# Tuning a minibinder against a winged helix DNA-binding protein

The target is a winged helix DNA-binding protein from Microbacteriaceae.

Target sequence: MTPTVPRMDALESRAWLALVATSELLPAALDAQLRADAQLTHFEFMVLSGLMQAEHATMRSTDIASMVNSTLPRLSKVIGKLAARGLVERAENPKDARVTDVRLTSDGRKVLVHSLPGHLELVHELVIDRLDRQQLAALADILEPLVERLDPARRMLDVAPR

Starting binder sequence: MISDEEYFEFMAALERLFRLAREGGSPEEFLEAFETMARNPENFYAVIFNLLPTGISAEEAEEAVRAYQAGEPEAKEKVLEVARKVLR

Here is the predicted structure of the unmutated complex.
């Protein structure tokens, strides 16, 4: 006899499907808006946002990869595209030649600041304005433990502090 | 480029500013944090970037930072107006 696979009941399945659908659809919507309005992917927006907040507007590539939950090869391609646009600059890390220091340029700062209003408007339209205060509190209470389990060393940049 | 000391002062002021936005406080406390952040002209975009999540418009944030860094006589009152909106 094959081992029993854990089942989900109707409520568990409904909650799980909603979570999975949101996790796929929300980033895609944010990405589509940023591409149309700022010529940035959502991934690129997160990279630039982290650099804006970093000391000297500079981060090691490994720290950026951790912050945006990416592999170094994927990040390296994105950094190359941003550098080709003059939004960031690369330098070899003197302590580890396999690590690149990435710095936000003046043009990168301008692009990021100009992209933020439309991005925030979409976040409000898709999520914030659709929920009342009790629902927003419940959403945070539900998601925070899940994020802590998935990313116990959480490094993601967050513009909505506690 | 700002110094390490200026960076830490900026981040400490930013933490105070967000706490004021979250918990309330006086417009004068907001102004003090804003002034610490905006004192160095190289922080122009960083100040604007961090003000936008508090709910004010990009135009209002930019105007407040620009007027302050230019030394305009009405700049502090513009910042206090921003503070009153954020602290509501």
């Amino acid at each position: 006899m094959t081992p029993t696979v854990p089942r989900m009941d109707a409520l568990e399945s409904r909650a799980w499907l909603a979570l999975v659908a949101t996790s796929e659809l929300l980033p895609a919507a944010l990405d589509a808006q940023l591409r149309a309005d700022a010529q940035l992917t959502h991934f690129e927006f997160m990279v630039l946002s982290g650099l804006m907040q970093a000391e000297h507007a500079t981060m090691r590539s490994t720290d950026i990869a951790s912050m945006v939950n990416s592999t170094l090869p994927r990040l390296s391609k994105v950094i190359g595209k941003l550098a080709a646009r003059g939004l960031v600059e690369r330098a070899e890390n003197p302590k580890d030649a396999r690590v690149t220091d990435v710095r936000l340029t003046s043009d990168g700062r301008k692009v990021l600041v100009h992209s933020l209003p439309g991005h925030l408007e979409l976040v409000h339209e898709l999520v914030i304005d659709r929920l009342d205060r009790q629902q927003l509190a419940a959403l945070a209470d539900i998601l925070e433990p899940l994020v802590e389990r998935l990313d116990p060393a959480r490094r993601m940049l967050d513009v909505a502090p506690r | 480029m700002i110094s390490d000391e200026e960076y830490f002062e900026f981040m400490a002021a930013l933490e105070r500013l967000f706490r004021l936005a979250r918990e309330g406080g006086s417009p004068e406390e907001f102004l003090e944090a804003f002034e610490t952040m905006a004192r160095n002209p190289e922080n122009f975009y960083a100040v604007i970037f961090n003000l936008l999540p508090t709910g004010i418009s990009a135009e209002e944030a930019e105007e407040a930072v620009r007027a302050y860094q230019a030394g305009e006589p009405e700049a502090k009152e513009k910042v206090l107006e921003v503070a009153r909106k954020v602290l509501r």

All structures and outcomes here are computed rather than measured, and real binding may differ.

## Binder helices 1 and 3 around target residues 53 to 56

What does F8R do in binder helix 1, where Phe8 only grazes the target's Glu55? The modelled interaction gets much weaker than in the starting design, which remains the incumbent, the best so far. Arg8 cannot be placed reliably, and so faint an original contact does not explain the loss.

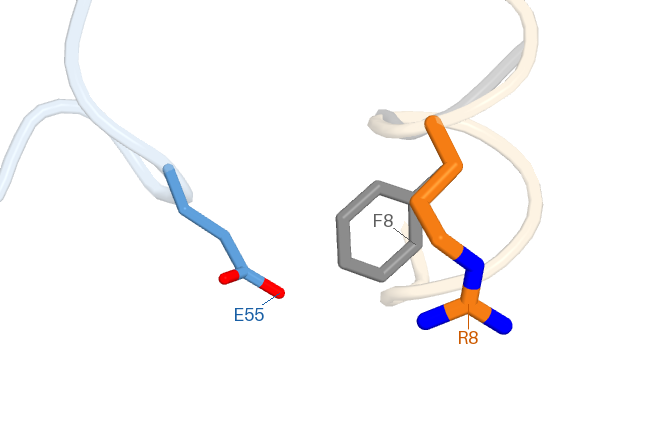
F8R laid onto the earlier pose, with the old side chain gray, the new one orange and target Glu55 blue. Here and below, any dashes link polar atoms that lie close in one sampled model; the description keeps to bonds found in a majority of the models.

How does Y7E/L14M/A46L fare? The binder's Tyr7 hydrogen-bonds to the backbone of target Gln53 and Glu55 and rests against Ala54 and Glu55, while its Leu14 and Ala46 brush target Gln53 and Met52, respectively. The design is inferior by the score, and its pose is uncertain. Glu7 may repel the target's Glu55, though no mutation is isolated here.

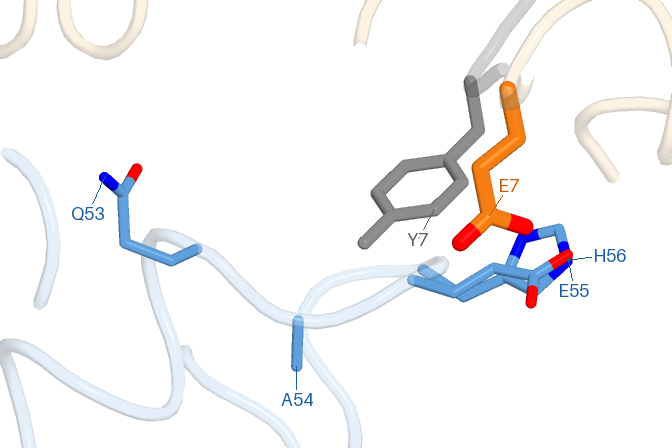
Y7E laid onto the earlier pose, beside target Gln53, Ala54, Glu55 and His56.

What about Y7A/N50M, which replaces that same tyrosine and the binder's Asn50, a helix 3 residue hydrogen-bonded to target Gln53? A far weaker modelled interaction results, with no dependable pose. Methionine cannot reproduce an amide's hydrogen bonding, which may matter, but either mutation could contribute.

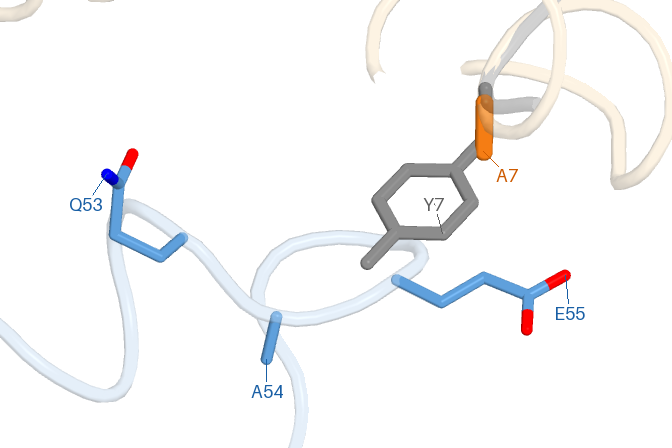
Y7A overlaid on the earlier pose, near target Gln53, Ala54 and Glu55.

What follows from L14M/N50D, at two binder positions that meet target Gln53, one lightly and one through a hydrogen bond? This design is far inferior by the score, and its placement is unclear. Aspartate keeps asparagine's shape but adds charge and loses the hydrogen-bond donor, so both designs that alter Asn50 suggest, without proving, that its neutral amide matters.

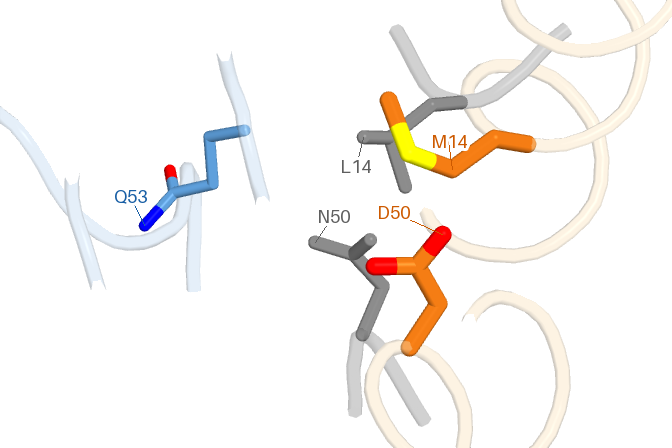
N50D and L14M with target Gln53.

Does F8A, which trims the binder ring that skims target Glu55, change anything? Yes, the modelled interaction gets much weaker, and no reliable pose emerges. Since both arginine and alanine are costly here, Phe8 may support the binder's own fold; its target contacts offer little explanation.

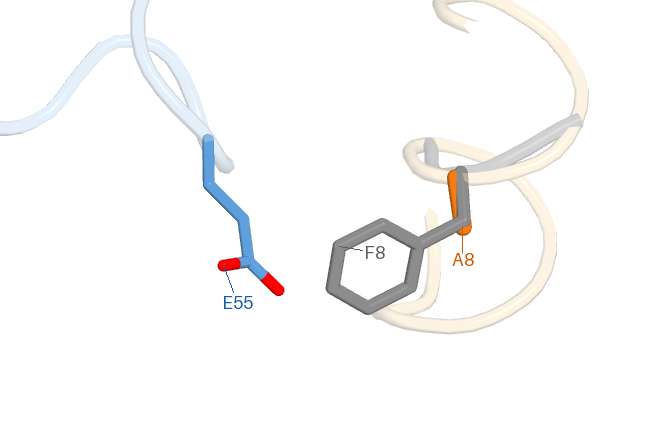
F8A laid onto the earlier pose, next to target Glu55.

How does Y7E/L52I compare? It replaces the binder's backbone-bonding Tyr7 along with Leu52, which lies against target Leu116 and Pro117. By the score, it is inferior to the incumbent. Ile52 keeps both partners, and binder Pro53 gains packing against target Leu116 and Leu120. Glu7 still meets target Glu55 but makes none of the tyrosine's hydrogen bonds, so this acid beside an acid is the likelier cause.

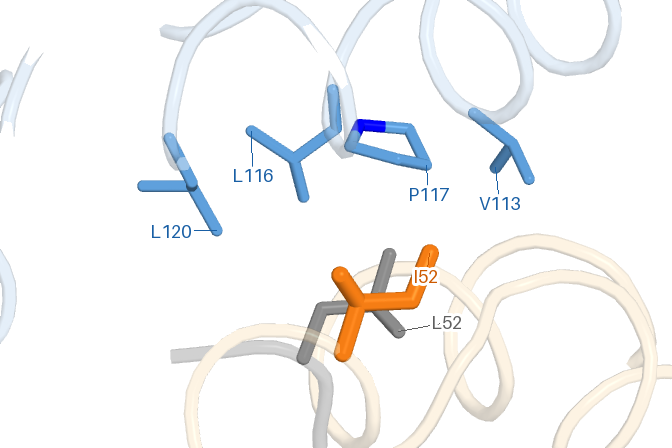
L52I among target Val113, Leu116, Pro117 and Leu120.

What comes of D4E, given that binder Asp4 hydrogen-bonds to target His56 and sits near the like-charged Glu55? The modelled interaction is essentially unchanged, and the incumbent stays. Glu4 trades the hydrogen bond for packing against Glu55, with the charges still close, and binder Pro53 settles against target Leu120. These gains and losses may cancel.

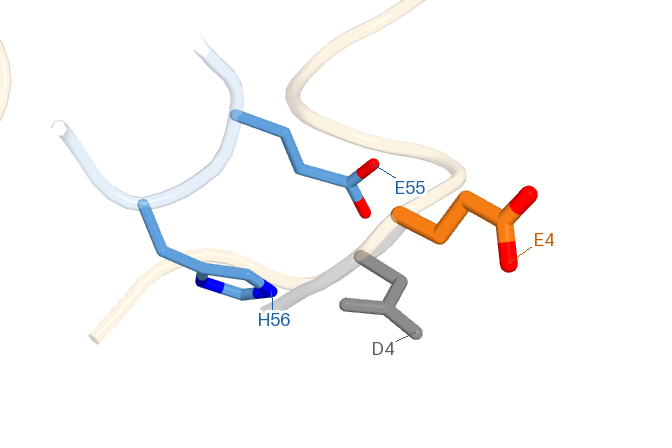
D4E beside target Glu55 and His56.

What does Y7N do alone, replacing the binder ring that lies along target residues 53 to 55? The modelled interaction gets weaker. Asn7 has no trustworthy placement, but a short polar amide is plausibly a poor substitute for the ring's nonpolar surface.

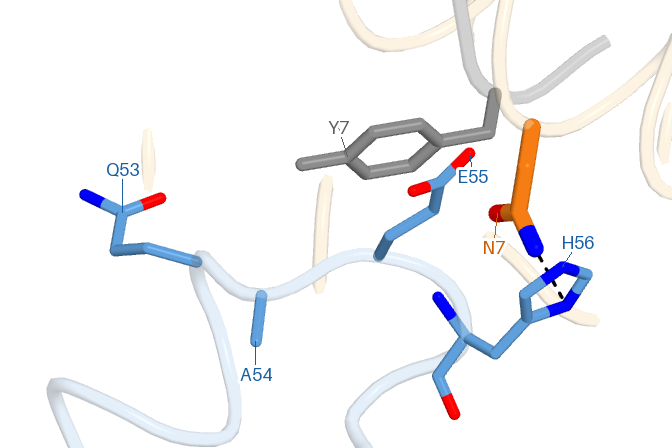
Y7N with target Gln53, Ala54, Glu55 and His56.

Where does M1W/D4N/Y7K rank? Binder Met1 leans on target His56, Asp4 hydrogen-bonds to it, and Tyr7 holds the adjoining backbone. The design is inferior by the score. Its pose is unresolved, so although disturbing several contacts with one loop may be responsible, the mutations cannot be told apart.

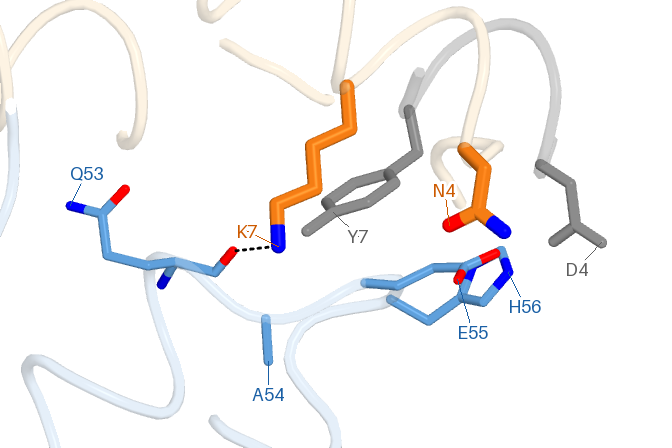
Y7K and D4N near target Gln53, Ala54, Glu55 and His56.

## The target helix around Leu116 and Pro117

What happens with M11Q/F49N? Binder Met11 hardly reaches target Gln53, whereas Phe49 nestles among target Ser49, Met52, Gln53, Leu112, Val113 and Leu116. The modelled interaction becomes far weaker, leaving no credible pose. Losing Phe49 is the probable cause, since a small polar residue cannot fill a largely hydrophobic pocket, though M11Q may contribute.

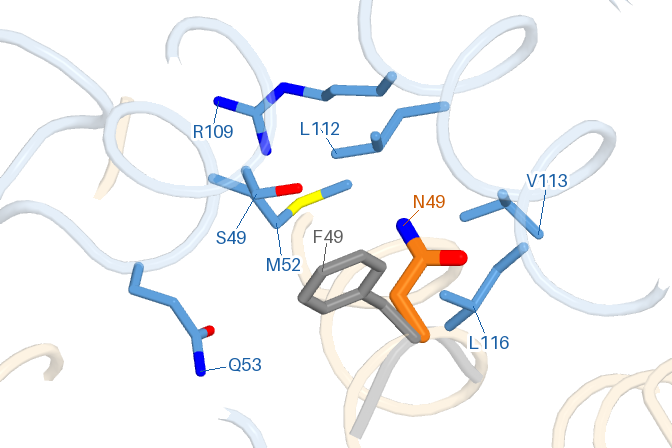
F49N laid onto the earlier pose, amid target residues including Met52, Leu112, Val113 and Leu116.

What happens with S3Q/P53L/T54L? Binder Ser3 and Pro53 just graze target His56 and Leu120, respectively, and Thr54 has no consistent partner. The modelled interaction gets stronger, and this design becomes the incumbent. Leu53 presses against target Leu116 and Leu120, while Gln3 only brushes target Glu55 and Leu54 makes no lasting contact. Leucine at binder position 53 probably adds hydrophobic coverage and suits helix 3 better than proline, but the three mutations are not separated.

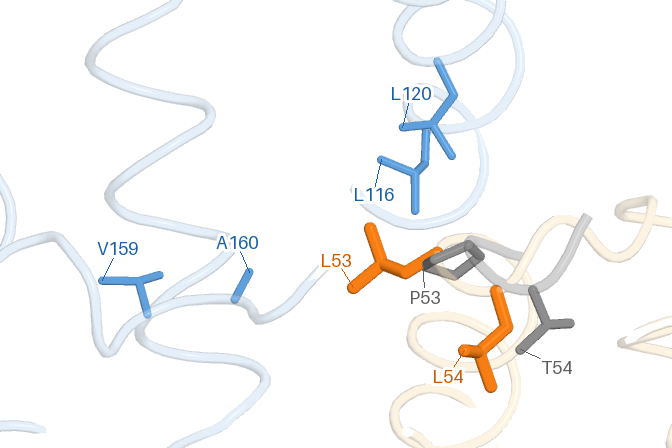
P53L and T54L with target Leu116, Leu120, Val159 and Ala160.

What is the effect of A58L in binder helix 4, where Ala58 scarcely meets target Pro117? The design is superior by the score and takes over as incumbent. Leu58 lies against target His114 and Pro117, and a backbone hydrogen bond appears between binder Glu42 and target Arg109. The longer nonpolar side chain seems to cover surface beyond alanine's reach.

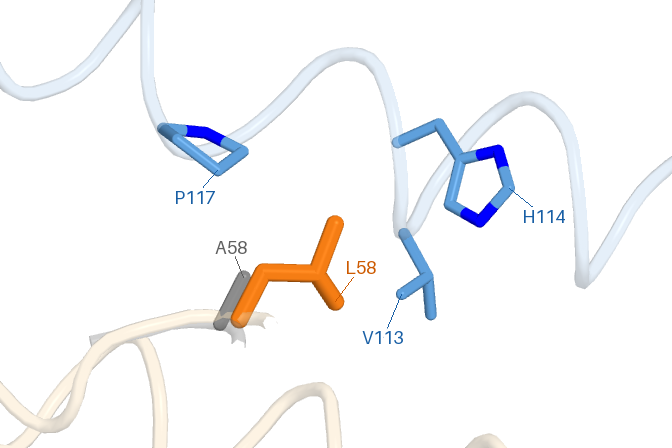
A58L beside target Val113, His114 and Pro117.

How does the new incumbent respond to F18I/L58S, which replaces that leucine and binder Phe18, a helix 1 residue resting on target Pro161? Its modelled interaction gets much weaker, so neither mutation is kept. Ile18 has no stable target contact, Ser58 only skims target Pro117, and the bond from binder Glu42 to target Arg109 disappears. Lost packing at either position, or both, could account for this.

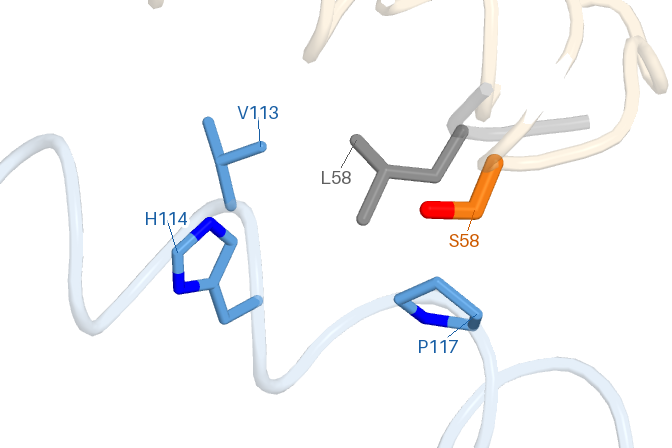
L58S beside target Val113, His114 and Pro117.

## Binder helix 1, the His56 loop and the target's tail

What does Q3S/Y7A do? In the incumbent, Gln3 has no regular partner, while Tyr7 bonds to the backbone of target Gln53 and lies over Ala54 and Glu55. The result is superior by the score, and both mutations are carried forward. The restored Ser3 brushes target His56, and Ala7 tucks against Glu55 and His56. Elsewhere, binder Phe49 gains target Val113 and Leu53 gains Ala160. A small nonpolar residue may let the binder settle differently, although Q3S could share the credit. The contrast with Y7A/N50M may reflect N50M or the leucines added since.

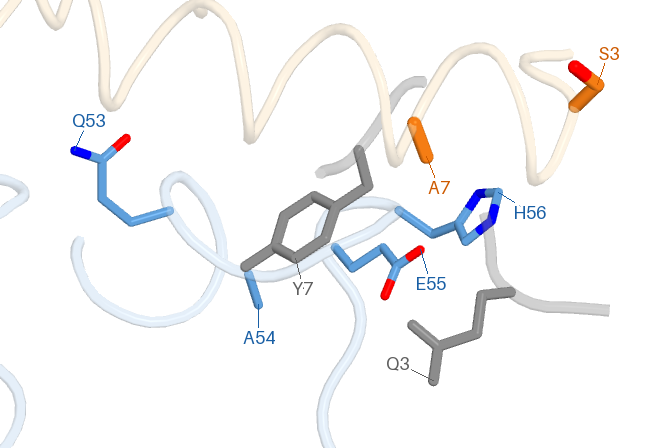
Y7A and Q3S with target Gln53, Ala54, Glu55 and His56.

What about L14K, now that binder Leu14 rests on target Pro161? The modelled interaction stays about level, and the incumbent is retained. Lys14 hydrogen-bonds to the backbone of target Gln53, but binder Phe18 loses target Ala160 and Pro161, and Arg22 loses its bond to the backbone of target Arg162. The new polar contact may offset those lost along the tail.

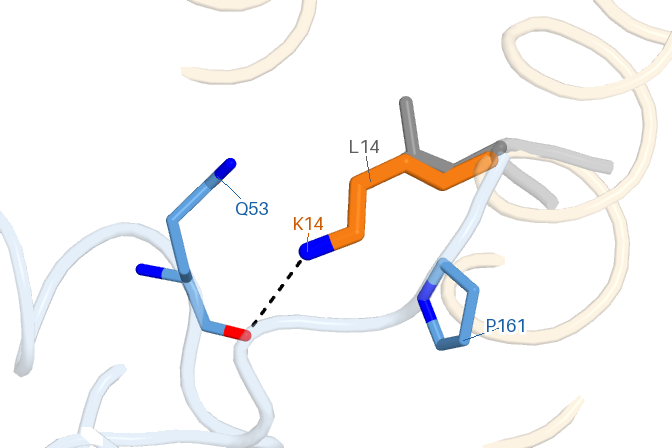
L14K with target Gln53 and Pro161.

## The whole interface

The best design of the series carries Y7A/P53L/T54L/A58L. It is far superior to the start by the score, and its interface is predicted with confidence.

Final binder sequence: MISDEEAFEFMAALERLFRLAREGGSPEEFLEAFETMARNPENFYAVIFNLLLLGISLEEAEEAVRAYQAGEPEAKEKVLEVARKVLR

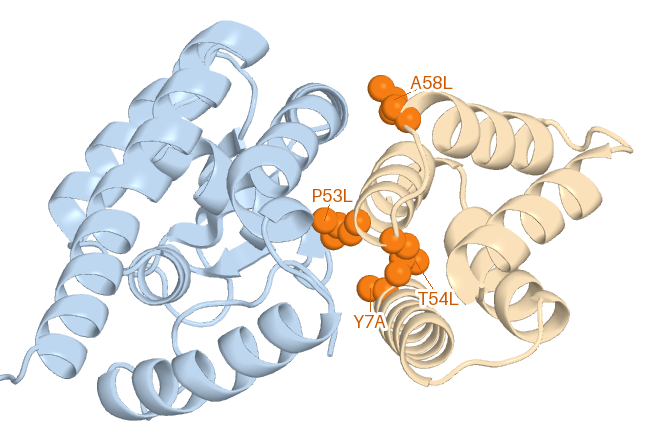
The final complex, with the target pale blue, the binder pale orange and side chains that differ from the start as orange spheres.

What does this target want from a binder? The predictions favor a hydrophobic face on helix 3, centered on an aromatic Phe49 against target Met52, Gln53, Leu112, Val113, Leu116 and Val159. Binder Tyr45, Ile48 and Leu52 cover the target helix from Arg109 to Pro117. Leucines extend the patch, with position 53 reaching target Leu116, Val159 and Ala160, and position 58 reaching Pro117. The binder's nonpolar Leu14 and Phe18 hold the target's tail at Pro161.

Hydrogen bonds border this core: binder Asn50 to target Gln53, Asp4 to His56, and backbone-mediated bonds from binder Ile2, Arg22 and Glu42 to target His56, Arg162 and Arg109, respectively.

The predictions also favor keeping Phe8 and the neutral amide at binder position 50. Alanine suits position 7 alongside Ser3 and the added leucines, whereas glutamate, asparagine and lysine there appear only in inferior designs. Small polar residues at 49 or 58 and loss of the ring at 18 are best avoided, though that evidence comes from combined mutations.